Client: My target is UDP-N-acetylglucosamine kinase from Lachnospiraceae, or possibly one domain of it: MKKFVIFAGVNGAGKTTLFQVGGSYADIPRVNIDEMVREEGSWKDKNLVTVIGKRAVKTVDMFLSQGVSFNQETTLCGRSIMNNIHKAKESGYEIEMFYVGLESPELAIQRVEKRVRDGGHGIPETDVRRRYDESINNLKEVIPVCNRIWIYDNSDQFRMIATFIDGKCVDKAENIPDWCAFLADYSV

The starting design is a 63-residue minibinder: MSEEALNLKEELKEFLDAVENGSSGLSEEEQFDELVSFLEKLMEAVGGDEEEFDRVFDEVVSQ

How does it sit?

Consultant: Nothing here is measured in a lab; structures and outcomes alike are computed. The binder's second helix lays Phe32, Leu35, Leu39 and Met43 along the target helix that includes Val49 through Asp61. Its Asp33 and Glu40 hydrogen-bond around target Ser80, while Glu29 pairs with target Arg131. From the third helix, Phe53, Asp54 and Phe57 gather around target Lys54.

Client: Compare leucine 39 to valine plus glutamate 50 to glutamine with the starting design, our running best. Which should bind more tightly?

Consultant: The running best is predicted to, by far. Its Leu39 rests on target Lys54 and Val57, and Glu50 on target Lys58. The variant finds no reliable placement. Valine may be too short, but neither edit is isolated.

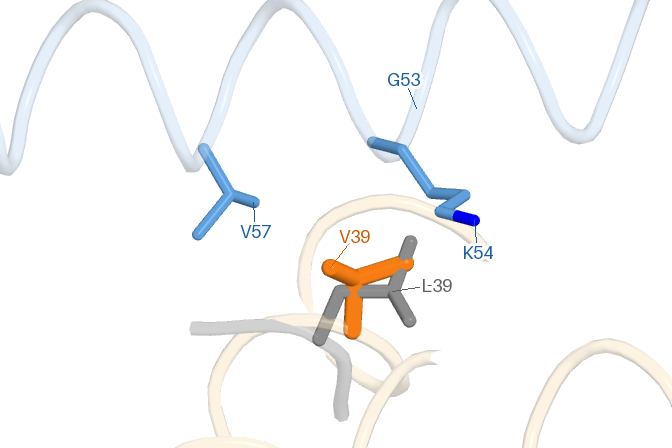
Leucine 39 to valine near target Gly53, Lys54 and Val57, with the old side chain gray, the new orange and target residues blue. Only one of the repeated predictions is pictured each time, with dashes for its possible hydrogen bonds; the text goes by what most predictions agree on, which may be fewer bonds.

Client: How does phenylalanine 32 to valine, with glutamate 40 to aspartate and phenylalanine 57 to tryptophan, rank against the running best?

Consultant: Far weaker in prediction, with no dependable docking. Originally, Phe32 covers target Ile33, Val49 and Gly53, Glu40 hydrogen-bonds to target Ser80 and Asn83, and Phe57 lies on target Thr50 and Lys54. Shortening two side chains while enlarging another could disturb any of these patches.

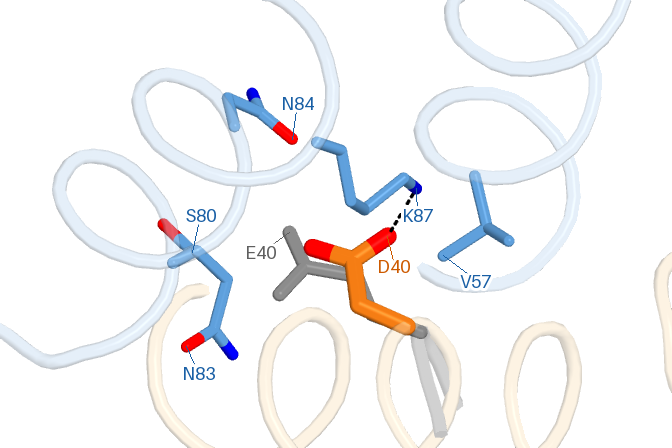
Glutamate 40 to aspartate near target Ser80 and Asn83.

Client: What is the expected effect of phenylalanine 57 to tryptophan alone?

Consultant: It is expected to diminish binding. Tryptophan still meets target Thr50 and Lys54, but binder Leu35 loses its packing on that threonine, and Asp54 on that lysine. The larger ring may displace its neighbors.

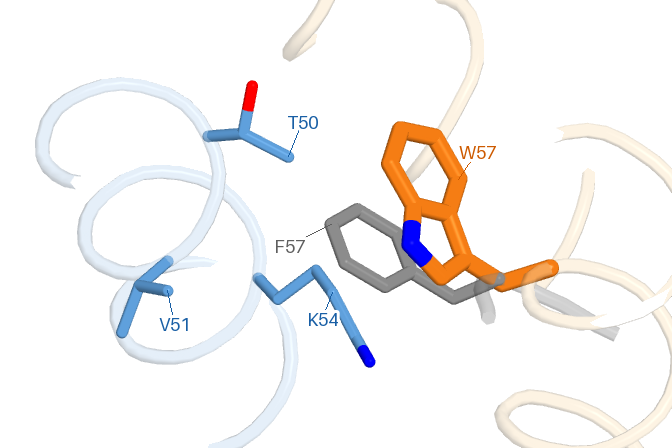
Phenylalanine 57 to tryptophan beside target Thr50, Val51 and Lys54.

Client: Is the variant with leucine 39 to phenylalanine, glutamate 44 to aspartate and valine 61 to alanine predicted to be the better binder?

Consultant: No, predicted much worse, and its placement is uncertain. Binder Glu44 and Val61 only graze target Lys87 and Thr50. I suspect crowding at the more central position 39, though the edits cannot be separated.

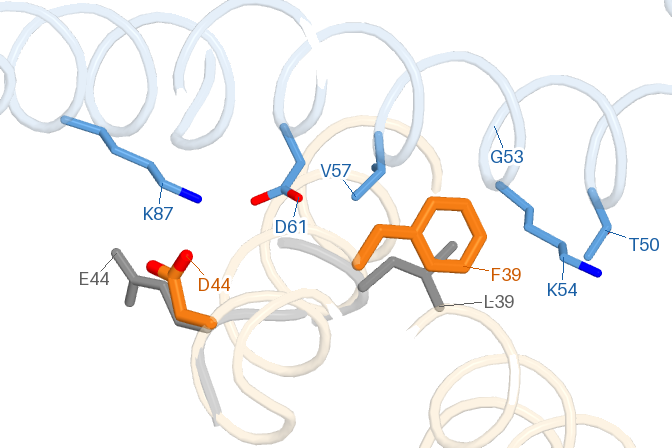
Leucine 39 to phenylalanine and glutamate 44 to aspartate, overlaid on the earlier pose, with target Lys54, Val57 and Lys87.

Client: Which is favored, the running best or glutamate 34 to serine with glutamate 40 to tyrosine and aspartate 54 to arginine?

Consultant: The running best, by a wide predicted margin. The variant has no credible pose. It removes the acids that pair with target Arg79, Lys54 and Lys58 and hydrogen-bond to target Ser80 and Asn83. Arginine facing those lysines would plausibly be repelled too.

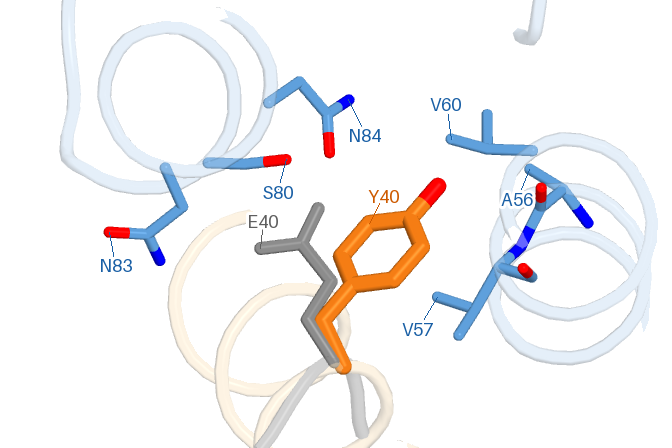
Glutamate 40 to tyrosine, overlaid on the earlier pose, near target Val57, Ser80 and Asn83.

Client: Rank phenylalanine 57 to leucine against the running best.

Consultant: The running best binds more strongly in the prediction. Leucine keeps target Thr50 and Lys54, but binder Leu35, Leu39 and Met43 each lose packing along that helix. Gains elsewhere, including binder Glu20 pairing with target Lys46, apparently don't compensate. A flat ring may seat the binder better.

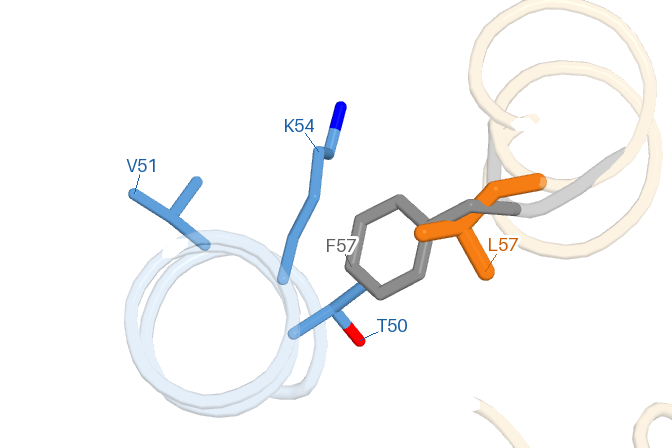
Phenylalanine 57 to leucine beside target Thr50, Val51 and Lys54.

Client: What should glutamate 30 to glutamine do to binding?

Consultant: It is expected to enhance it, and becomes the running best. Either residue only brushes target Arg130, while a distant salt bridge appears between binder Glu44 and target Lys87. The local contacts don't explain the gain.

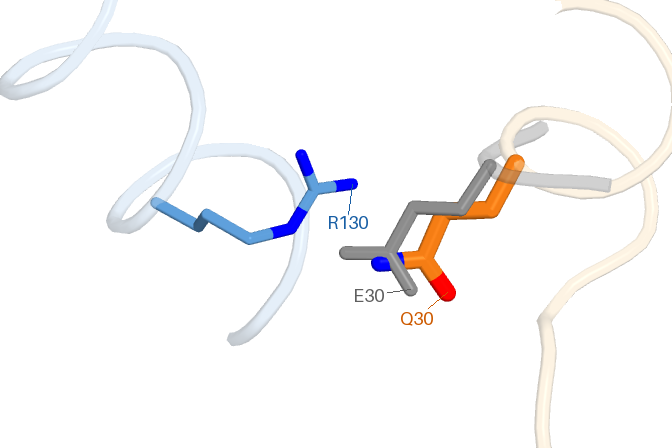
Glutamate 30 to glutamine near target Arg130.

Client: Is glutamate 50 to tyrosine predicted to bind better?

Consultant: Yes, predicted better, and it carries forward. Glutamate lies against target Lys58 but close to the similarly charged Asp61. Tyrosine packs against both and target Met62, hydrogen-bonding to Asp61 and the Met62 backbone. Replacing repulsion with a ring and hydroxyl seems to outweigh a lost hydrogen bond from binder Ser37 to target Asn83.

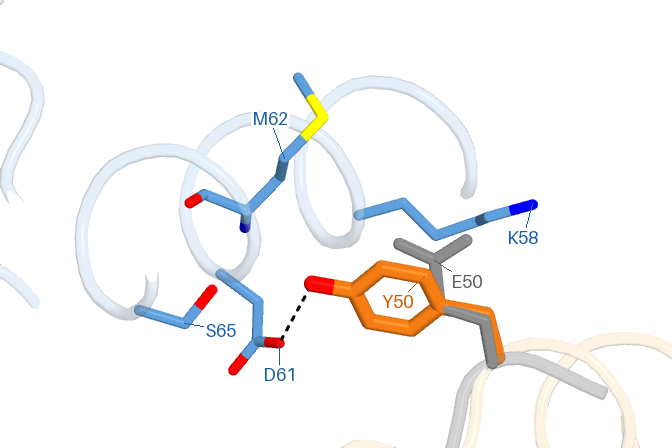
Glutamate 50 to tyrosine among target Lys58, Asp61 and Met62.

Client: Compare phenylalanine 57 to tyrosine with the running best.

Consultant: The running best is predicted to bind more tightly. The ring stays on target Thr50 and Lys54 and adds a hydrogen bond to the Thr50 backbone, but binder Tyr50 loses its packing on target Met62. Since larger, smaller and more polar replacements all fall short, the fit seems particular to phenylalanine.

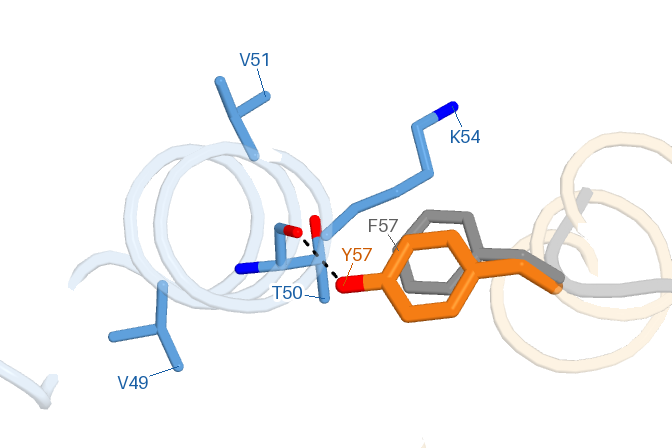
Phenylalanine 57 to tyrosine beside target Thr50 and Lys54.

Client: Where does glutamate 28 to histidine, with leucine 35 to tyrosine and tyrosine 50 to phenylalanine, rank?

Consultant: Far below the running best in predicted binding. His28 gives up a salt bridge with target Lys46 and touches the target's Glu40. Position 35 shifts from target Thr50 to Val49 and Gly53. Phe50, lacking the hydroxyl, loses the hydrogen bonds to target Asp61 and Met62. Each could contribute.

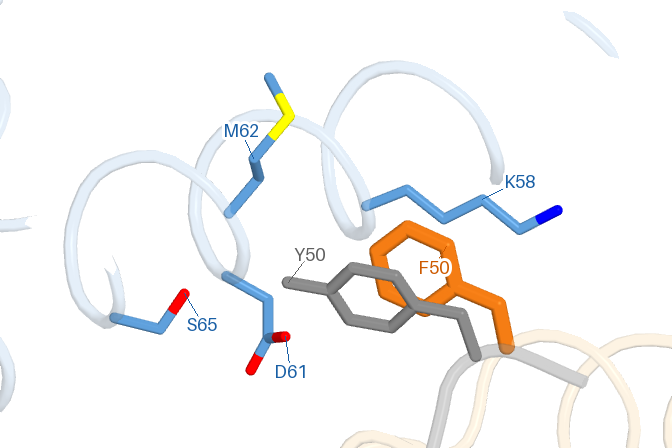
Tyrosine 50 to phenylalanine near target Lys58, Asp61 and Met62.

Client: What do you expect from glutamate 40 to phenylalanine?

Consultant: Weaker predicted binding. The ring packs on target Val57, Val60 and Asn84, but cannot reproduce glutamate's hydrogen bonds to target Ser80 and Asn83. Those polar links appear worth more than added hydrophobic surface.

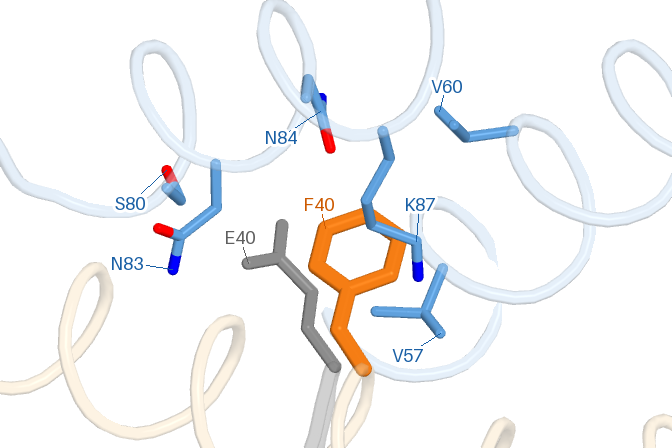
Glutamate 40 to phenylalanine among target Val57, Val60, Ser80, Asn83 and Asn84.

Client: Is glutamate 20 to lysine plus phenylalanine 32 to methionine predicted to be better?

Consultant: Yes, predicted better, and both edits join the running best. Position 20 has no persistent target contact either way. Met32 covers the same target Ile33, Trp43, Val49 and Gly53 as the ring. Binder Leu16, Glu28 and Gln31 gain contacts with target Thr50, Trp43 and Lys46, respectively. Flexible methionine may let the binder settle, but the credit belongs to the pair.

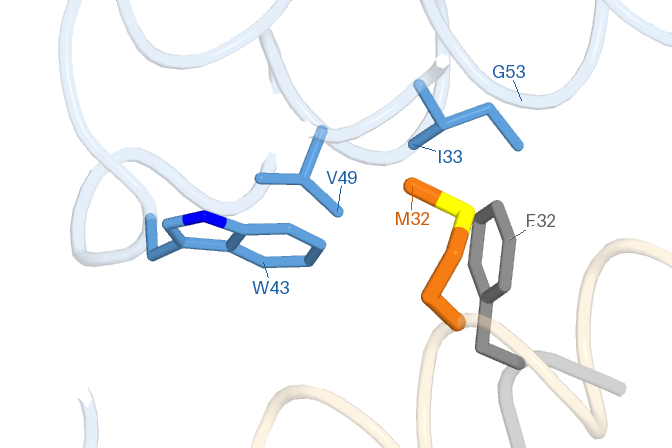
Phenylalanine 32 to methionine among target Ile33, Trp43, Val49 and Gly53.

Client: Which should bind more tightly, serine 27 to methionine or the running best?

Consultant: The running best, by a large predicted margin. This loop serine sits against target Pro124, whereas methionine lands on target Val49. Binder Glu28 and Gln31 lose their holds on target Trp43 and Lys46, suggesting that the bulkier residue repositions this end of the binder.

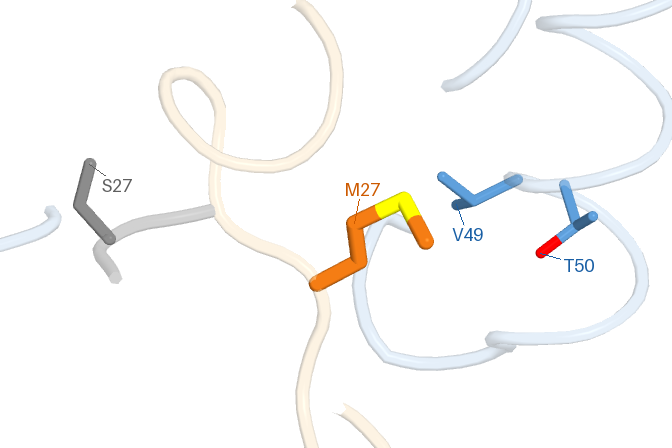
Serine 27 to methionine near target Val49 and Thr50, with the old binder overlaid on the new pose.

Client: Rank aspartate 58 to valine against the running best.

Consultant: The variant is predicted weaker. Aspartate just grazes target Lys54, and valine has no lasting contact. Binder Leu16 leaves target Thr50, although Glu34 pairs with target Arg79. Losing negative charge near the lysine may matter, but the contacts explain little.

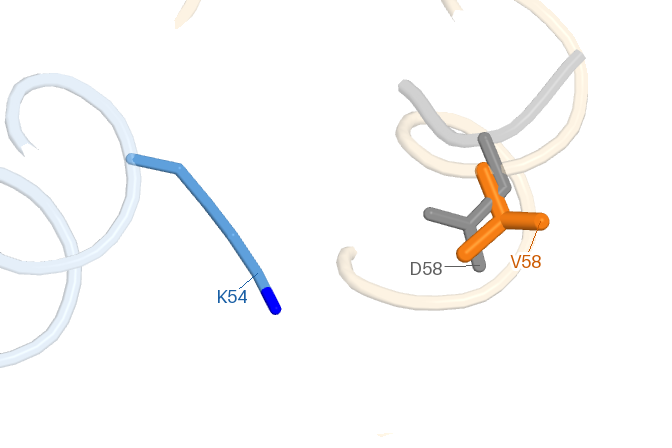
Aspartate 58 to valine near target Lys54.

Client: What is the expected effect of leucine 16 to isoleucine, glutamate 29 to aspartate and serine 37 to valine?

Consultant: Enhanced predicted binding, so all three are kept. Glu29 touches target Ile123 and pairs with Arg131; Asp29 pairs with both Arg130 and Arg131, despite nearing target Asp127. Val37 packs on target Arg79 and Ser80, where serine has no steady contact, while Ile16 eases away from target Thr50. Binder Lys20 and Ser27 gain hydrogen bonds, though Glu28 and Asp33 lose salt bridges. Positions 29 and 37 look helpful, but neither is isolated.

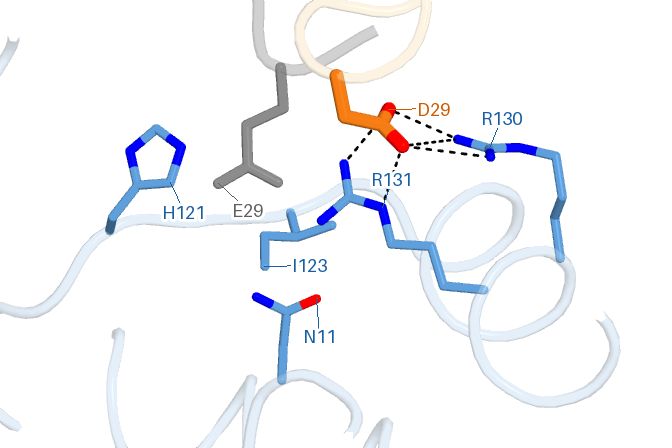
Glutamate 29 to aspartate near target Ile123, Arg130 and Arg131.

Client: Is leucine 39 to tyrosine with tyrosine 50 to lysine predicted to be the better binder?

Consultant: No, predicted worse. Tyr39 keeps target Lys54 and Val57, adding Gly53 and a hydrogen bond to the Thr50 backbone. Lys50 trades tyrosine's packing and hydrogen bonds for a salt bridge with target Asp61. Binder Leu35, Glu40 and Met43 also lose contacts. Either crowding at 39 or the missing ring at 50 could be responsible.

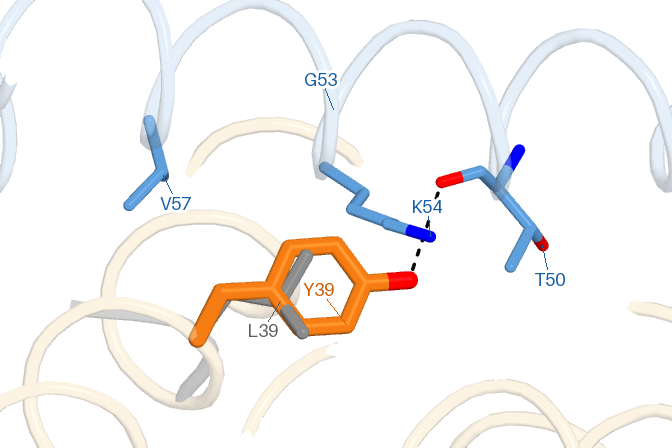
Leucine 39 to tyrosine beside target Thr50, Gly53, Lys54 and Val57.

Client: Compare glutamate 44 to aspartate plus glycine 48 to histidine with the running best.

Consultant: They look equivalent in prediction, so the running best stays. Neither acid at 44 holds the target steadily. Unlike glycine, the loop histidine packs against and hydrogen-bonds to target Asp61, perhaps adding little because binder Tyr50 already engages it.

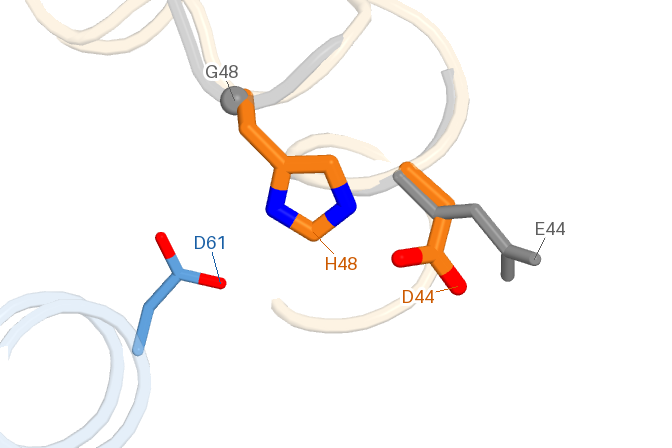
Glycine 48 to histidine and glutamate 44 to aspartate, with target Asp61.

Client: Which ranks higher, leucine 35 to isoleucine or the running best?

Consultant: Neither; predicted binding is comparable, and leucine stays. It packs on target Thr50, whereas isoleucine only skims Val49 and Thr50. Binder Val36 gains target Gly53, possibly offsetting that loss.

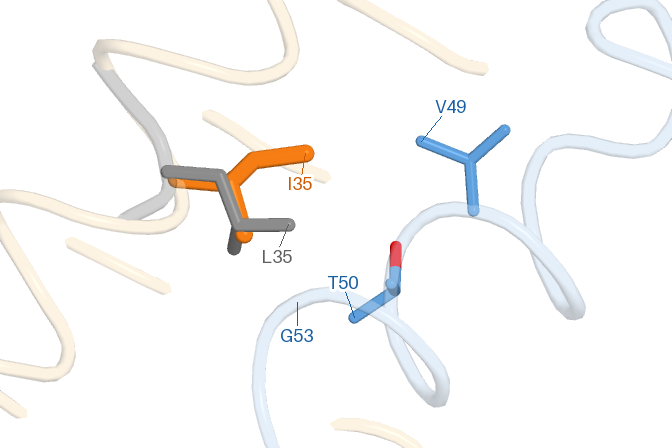
Leucine 35 to isoleucine near target Val49, Thr50 and Gly53.

Client: Which design is best overall?

Consultant: The one carrying Ile16, Lys20, Asp29, Gln30, Met32, Val37 and Tyr50. It is predicted to bind far better than the start, with a confidently modelled interface.

Its sequence is: MSEEALNLKEELKEFIDAVKNGSSGLSEDQQMDELVVFLEKLMEAVGGDYEEFDRVFDEVVSQ

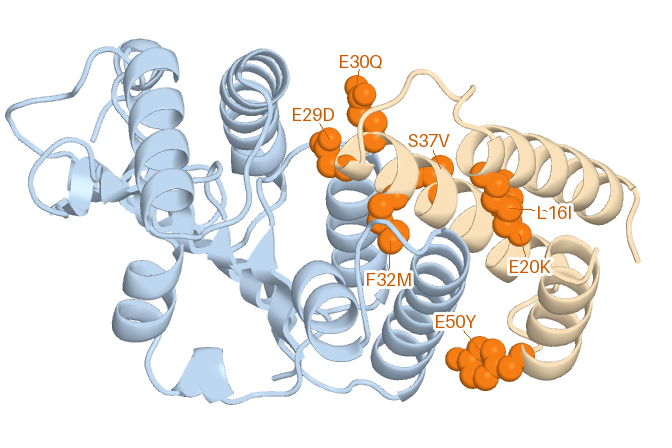
The final complex, with the target pale blue, the binder pale orange and side chains that differ from the start as orange spheres.

Client: What does this target want from a binder?

Consultant: The predictions favor a nonpolar stripe along the target's helix: methionine at binder position 32, leucine or isoleucine at 35, leucine at 39, methionine at 43, and phenylalanine at 53 and especially 57. At 50 they favor tyrosine, whose ring and hydroxyl suit target Lys58, Asp61 and Met62.

Around that stripe, the favored design places acids precisely: Asp29 by target Arg130 and Arg131, Asp33 at the backbone of target Arg79 and Ser80, Glu34 by Arg79, Glu40 at Ser80 and Asn83, and Asp54 between target Lys54 and Lys58. Neutral glutamine is preferred at 30, and Val37 adds packing, though its support, like that for Asp29 and Met32, comes from combined edits.

The predictions argue against replacing Phe57, putting a ring at 40, placing a bulky residue at 27 or swapping Asp58 for valine. Resizing Leu39 also looks risky, though it always comes with other edits. An extra contact does not guarantee better predicted binding, particularly when neighboring residues lose theirs.